# Variants of a minibinder against triosephosphate isomerase

The target is triosephosphate isomerase from a Micrarchaeota archaeon.

Target sequence: MVIVLNLKTYQETISKALLFTDIASEVVEETGVRIVICPPAPFLKEAAERFSDVFAQHTDPYPPGAHTGSIPAELLKSLSVKGSLVNHSEKRISMEDIKRVLSHLHALTLETIVCAESPQEAAEIATLAPIHVAIEPPELIGSGKSVSTTKPEVITETVNKIKDSSNKVSILCGAGVSTKEDVKKALELGTDGILVASAFVKAQDPKSVLREFASVF

Starting binder sequence: MKSPEEAKYLFYRLMKVVTGKIDLAVQQGLIKKDDEEALLALKLQLALEGMVGLTEEEKEQQMALFQERAEARKAFLAEKEKEKEKEKQ

Computed backbone of the complex, before any changes:
Amino acid sequence: MVIVLNLKTYQETISKALLFTDIASEVVEETGVRIVICPPAPFLKEAAERFSDVFAQHTDPYPPGAHTGSIPAELLKSLSVKGSLVNHSEKRISMEDIKRVLSHLHALTLETIVCAESPQEAAEIATLAPIHVAIEPPELIGSGKSVSTTKPEVITETVNKIKDSSNKVSILCGAGVSTKEDVKKALELGTDGILVASAFVKAQDPKSVLREFASVF
Amino acid sequence: MKSPEEAKYLFYRLMKVVTGKIDLAVQQGLIKKDDEEALLALKLQLALEGMVGLTEEEKEQQMALFQERAEARKAFLAEKEKEKEKEKQ
């Protein structure tokens, strides 16, 4: 059971990434619910000094070497980052590159959250044995309309396809989760947690929103 | 005396270390995950160990943050218990 906070690169993120990291730490200690926070790359080192479950938003499929501008898994490990999002709709990569990134991250005992846009893609990704698959239909990303309450069949189809063919892949409900009821529904439908972005980052009171989500777990 | 922002930064670094040691102790079976009294006592002990080099004013700032966090945990558990009782009625 986990809440994943994708900070993306909103203006609020640029201004408050470390404040958001501190809020995650407070809510973990207050509630006992596991929270993963994913700040932009320039904040990773300082965030990891403050909080343990800090993940990158992206990892490149390269070993250390002549890869100007890239973020290889070894770099994340050197910063005490614990994992990474992979294949988010805003930064999709090929299935071949997903395999490479998973191999690199898992060899370093780093945790993986691979994003999928459909139940079919989620099932294909699950065969690669990521730690988590996050189902995020692109038409609902950022909409404020949760997939759990608007298209629950997407969630149940994903759960069924993955649980039939995969031993222990965790399933996260993404896309549009904004209310406590959205979270309750996502868990009732058989997911192991949620992936949230703007509902947290753009909230009037991000700590209050996060605490409300955690209270469902 | 540190500014409020500096005191919070120090506190989060301190609590990251404390939490890591508690997680290891739970994983090793040395303390139960649901034993709130024992967990709070161990957290306090580890936090005090991490404050050894601080001034008395800095220790007071850190203890205030610790107490605030401990009270928030207690309040959360009480709210959750109240919700469970209502669901049974």

All structures and binding outcomes described here are computed predictions, and none is an experimental measurement.

(1) The first candidate applies Lys43Phe/Ala72Asn/Glu83Gln to the starting binder, which serves as the baseline. Lys43 in helix 2 grazes target Glu29, while in helix 3 Ala72 rests against target Glu30 and Glu83 forms a salt bridge with target Lys180. The modelled interaction gets much weaker, and the mutations are dropped. The candidate has no reliable placement on the target. Loss of the salt bridge or crowding at position 72 could contribute, but the effects cannot be separated.

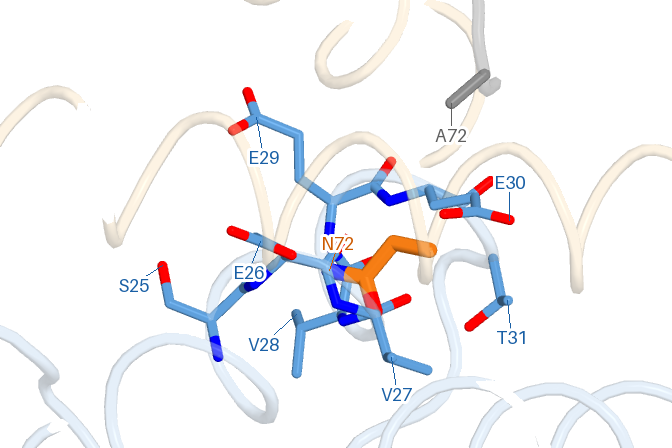
Ala72Asn is overlaid on the baseline pose near target Glu29, Glu30 and Thr31, with the old side chain gray, the new one orange and target residues blue. In every panel, a dashed line is a polar contact in that particular model; the discussion ignores those that don't recur across predictions.

(2) In Tyr9Val/Asp35Asn/Glu71Ala, only Tyr9 of helix 1 starts with steady contacts, hydrogen bonding to target Glu49 and lying against target Arg50. Asp35 sits in a loop and Glu71 in helix 3. The result is a much weaker modelled interaction, so the baseline stands. The bound arrangement is uncertain. Valine cannot make the tyrosine's hydrogen bond, but the removal of two negative charges could also matter.

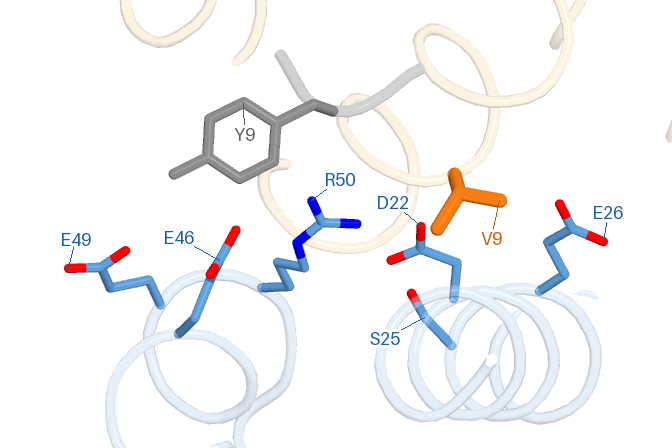
Tyr9Val is overlaid on the baseline pose near target Glu46, Glu49 and Arg50.

(3) Lys80Thr replaces a helix 3 lysine that hydrogen bonds to the backbone of target Phe217. The modelled interaction is essentially unchanged, and the baseline keeps its lysine. The shorter threonine makes no lasting contact, which suggests that this hydrogen bond contributes little.

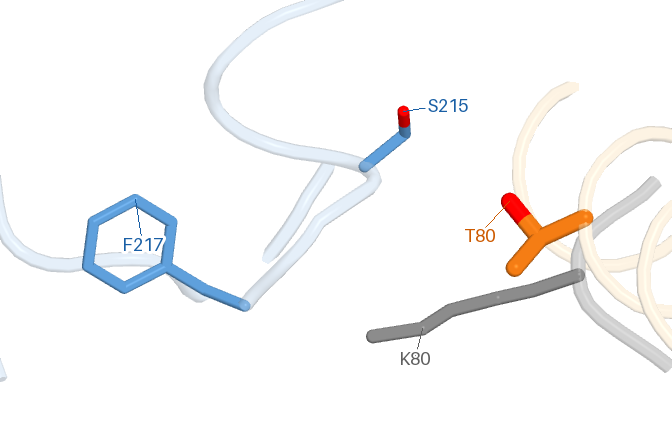
Lys80Thr is shown with target Ser215 and Phe217.

(4) Arg13Asn changes a helix 1 residue that only brushes target Glu49. The modelled interaction weakens, and the mutation is set aside. No dependable pose emerges, and so slight a contact hardly explains the loss. Arginine may supply a longer-range attraction to the acidic residue, or support the helix better than asparagine does.

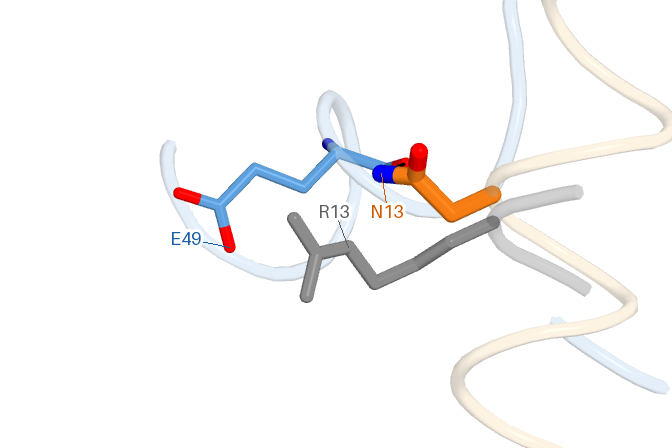
Arg13Asn is shown with target Glu49.

(5) Arg13Gln/Arg69Tyr/Ala72Gly alters the same arginine along with two helix 3 residues. Arg69 lies against target Glu26 and Glu29, forming a salt bridge with the latter, and Ala72 touches target Glu30. This candidate is much weaker in its modelled interaction and is not retained. Its position on the target is unresolved. Plausible causes include the loss of two positive charges facing glutamates and the tendency of glycine to loosen a helix.

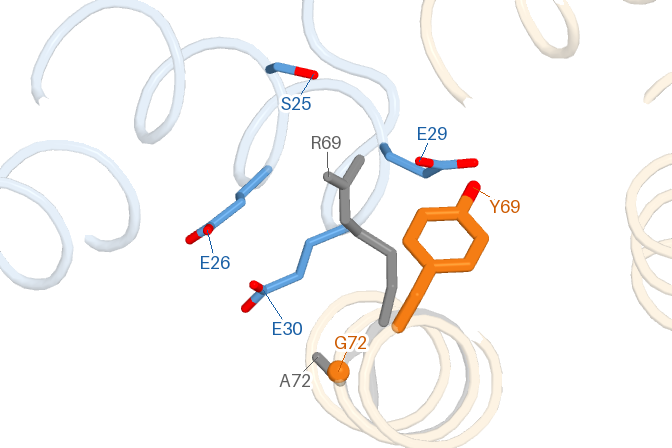
Arg69Tyr and Ala72Gly are overlaid on the baseline pose near target Glu26, Glu29 and Glu30.

(6) The next candidate carries Tyr12Gln/Ala75Leu/Glu83Arg. Tyr12 in helix 1 contacts target Asp22 and Glu26 and hydrogen bonds to the latter. In helix 3, Ala75 has no regular partner and Glu83 pairs with target Lys180. The modelled interaction gets weaker, leaving the baseline in place. New contacts cannot be assigned reliably, but losing the aromatic ring and placing a positive charge near target Lys180 are both possible costs.

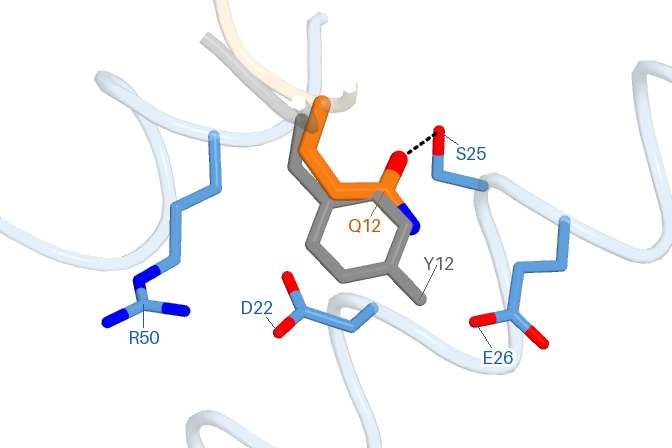
Tyr12Gln is shown with target Asp22, Ser25, Glu26 and Arg50.

(7) Arg73Val replaces a helix 3 arginine that leans on target Glu30 and hydrogen bonds to the backbone of target Glu30 and Thr31. The modelled interaction weakens sharply, and arginine stays. Although no trustworthy pose is available, the single mutation shows that this position matters. Valine probably fails because its short side chain cannot donate those hydrogen bonds, and its branching also suits a helix less well.

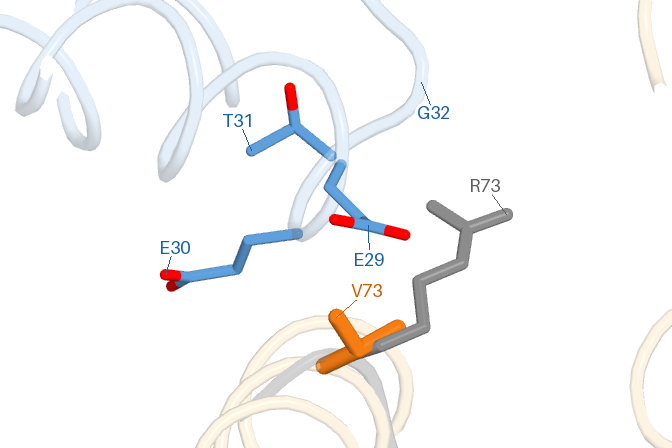
Arg73Val is overlaid on the baseline pose near target Glu30, Thr31 and Gly32.

(8) Arg69Thr/Phe76Ser/Lys80Ala shortens three helix 3 side chains. On the target, Arg69 meets Glu26 and Glu29, Phe76 covers Thr31 and Ser215, and Lys80 reaches the Phe217 backbone. A much weaker modelled interaction follows, and the candidate is discarded. It has no well-defined binding position. Because Lys80 is dispensable in candidate 3, the changes at 69 and 76 are the likelier causes.

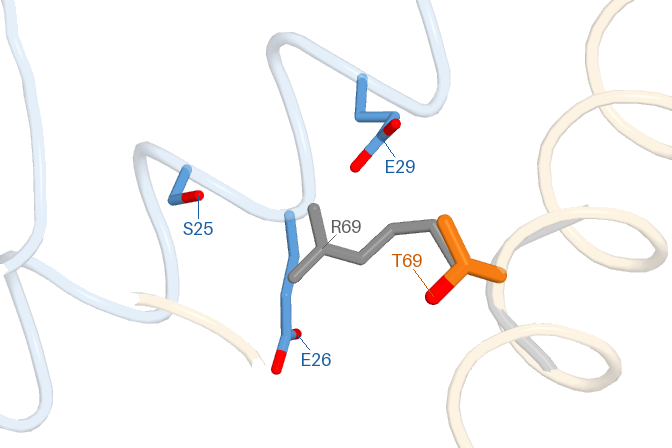
Arg69Thr is overlaid on the baseline pose near target Ser25, Glu26 and Glu29.

(9) Tyr9Arg/Phe11Tyr/Val18Ile falls entirely within helix 1. Tyr9 contacts target Glu49 and Arg50, whereas Phe11 and Val18 have no consistent target contact. The modelled interaction becomes much weaker, and the baseline is unchanged. The pose is too uncertain to interpret. An arginine at position 9 might be repelled by target Arg50, although this candidate does not isolate that mutation.

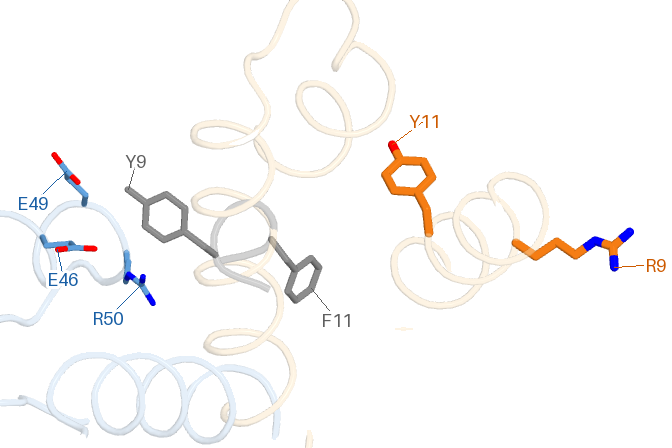
Tyr9Arg and Phe11Tyr are overlaid on the baseline pose near target Glu46, Glu49 and Arg50.

(10) Arg13Glu reverses the charge of the helix 1 residue that lightly touches target Glu49. The modelled interaction is weaker, so the mutation is not kept. Again the binder cannot be placed with confidence. Neutral asparagine also does worse here, so loss of the arginine is a likelier common cause than repulsion between glutamates alone.

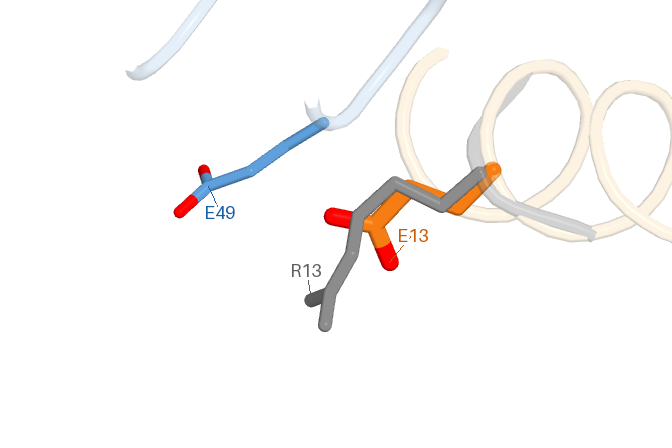
Arg13Glu is shown with target Glu49.

(11) Thr19Arg lengthens a helix 1 side chain that has no steady contact with the target. The modelled interaction gets stronger, and this candidate becomes the baseline. Arg19 lies against target Val28 and Glu29 and forms a salt bridge with Glu29, apparently spanning a gap that threonine cannot. The gain comes despite the loss of two salt bridges, from binder Arg69 to target Glu29 and from binder Glu79 to target Arg211.

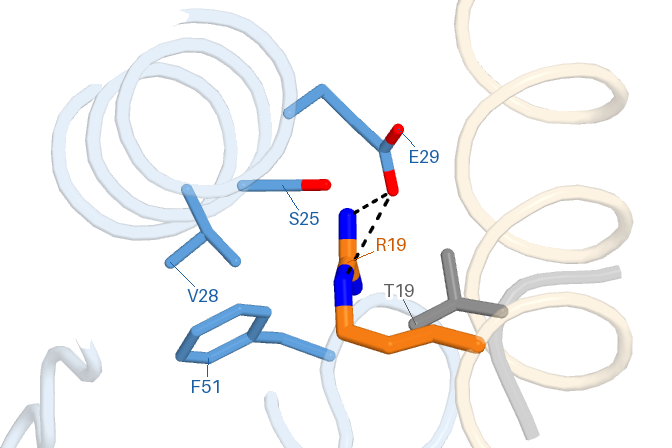
Thr19Arg is shown with target Ser25, Val28, Glu29 and Phe51.

(12) Val18Ile adds one carbon to the neighboring helix 1 residue, which makes no sustained target contact. The modelled interaction becomes much stronger, and the mutation joins Arg19 in the baseline. Ile18 has no steady target partner either, but binder Met15 gains contact with target Ser25 and binder Arg69 with target Glu30. The effect is probably indirect, perhaps through better packing within the binder. Candidate 9 contains the same mutation, so its loss likely reflects the accompanying mutations or the different baseline.

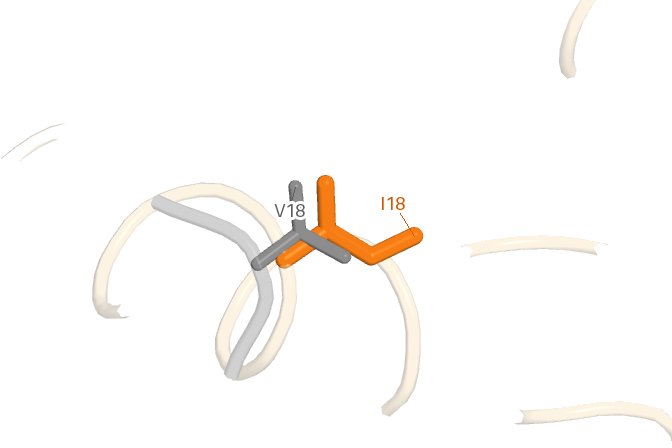
Val18Ile is shown with no target residue close enough to be drawn.

(13) Tyr9Ala/Tyr12Phe/Leu48Met changes two helix 1 tyrosines and a helix 2 leucine with no steady target contact. On the target, Tyr9 engages Glu49 and Arg50, while Tyr12 touches Asp22, Glu26 and Arg50 and hydrogen bonds to Glu26. The modelled interaction strengthens, and all three mutations are carried forward. Phe12 keeps the ring's contacts and adds target Ser25, Ala9 only grazes target Arg50, and Met48 remains without a target partner. Neither tyrosine hydrogen bond appears essential in this setting, but the gain cannot be assigned to one mutation.

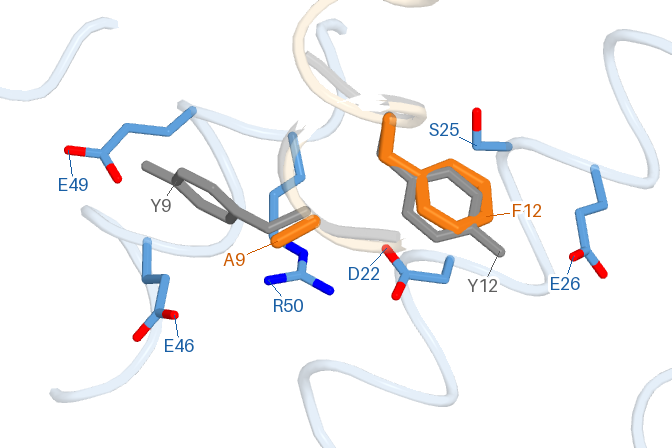
Tyr12Phe and Tyr9Ala are shown with target Asp22, Ser25, Glu26, Glu49 and Arg50.

(14) Lys16Leu replaces a helix 1 lysine that runs along target Arg50, Phe51 and Ser52 and hydrogen bonds to the backbone of target Ala48. The modelled interaction gets weaker, and lysine is retained. Leucine touches target Glu49 through Ser52 but cannot make the hydrogen bond. Binder Met15 also loses contact with target Ser25, and binder Arg69 with target Glu29, suggesting that the lysine's amino group helps hold the binder in register.

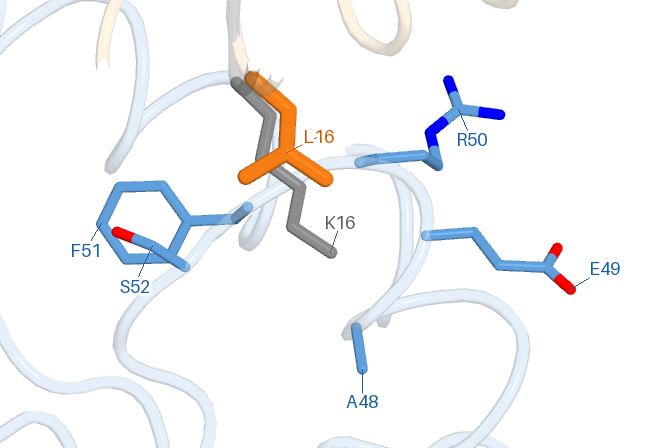
Lys16Leu is shown with target Ala48 through Ser52.

(15) Lys8Arg/Arg19His/Phe76Ile involves helices 1 and 3. Lys8 touches target Asp22, Arg19 forms a salt bridge with target Glu29, and Phe76 rests on target Glu30, Thr31 and Ser215. The modelled interaction weakens greatly, so the baseline holds. Arg8 gains a salt bridge with target Asp22 but approaches the like-charged target Arg50. His19 touches target Glu29 without a salt bridge, and Ile76 keeps only target Glu30. Binder Arg73 shifts a hydrogen bond from the backbone of target Thr31 to that of Glu29, and binder Lys43 stops resting against that glutamate. Lost charge pairing, repulsion and reduced packing may all contribute.

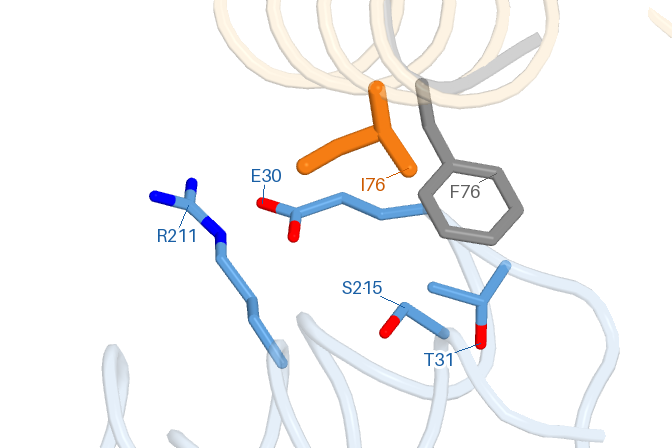
Phe76Ile is shown with target Glu30, Thr31, Arg211 and Ser215.

The best design overall is candidate 13, which differs from the start by Tyr9Ala/Tyr12Phe/Val18Ile/Thr19Arg/Leu48Met. Its modelled interaction is much stronger than that of the starting binder, and its interface is predicted with confidence.

Final binder sequence: MKSPEEAKALFFRLMKVIRGKIDLAVQQGLIKKDDEEALLALKLQLAMEGMVGLTEEEKEQQMALFQERAEARKAFLAEKEKEKEKEKQ

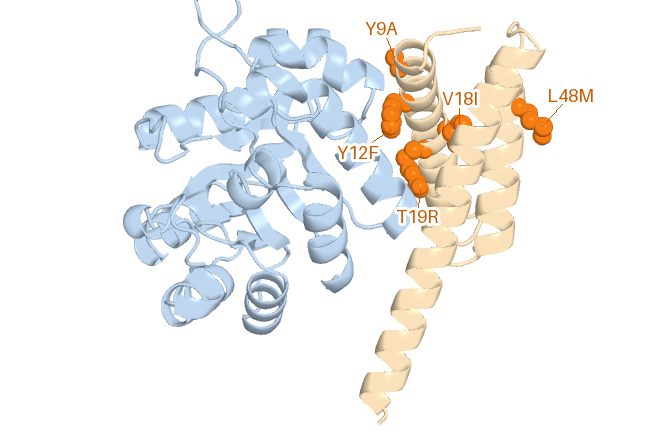
The final complex is shown with the target pale blue, the binder pale orange and the side chains that differ from the start as orange spheres.

The predictions favor a binder that presents long, positively charged side chains to the target's acidic helix, from Asp22 to Glu30. In the best design, binder Arg19 and Lys43 form salt bridges with target Glu29, and binder Arg69 pairs with target Glu30 despite lying near target Lys207. Hydrogen bond donors that reach the target backbone are also favored: Lys16 for target Ala48, and Arg73 for target Glu30 and Thr31. Single mutations support binder Arg13, Lys16, Arg19 and Arg73, whereas the salt bridge from binder Glu83 to target Lys180 is tested only in combinations.

For packing, the favored design has aromatic rings at binder positions 12 and 76, with Met15 against target Ser25 and Glu29. Isoleucine is preferred to valine at binder position 18 despite having no steady target contact, while the hydrogen bonds of binder Tyr9, Tyr12 and Lys80 appear dispensable. The predictions argue against asparagine or glutamate at binder position 13 and aliphatic replacements at 16 or 73. With less certainty, they also argue against shrinking Phe76, replacing Arg69 or placing an arginine at binder position 8 or 9, near target Arg50.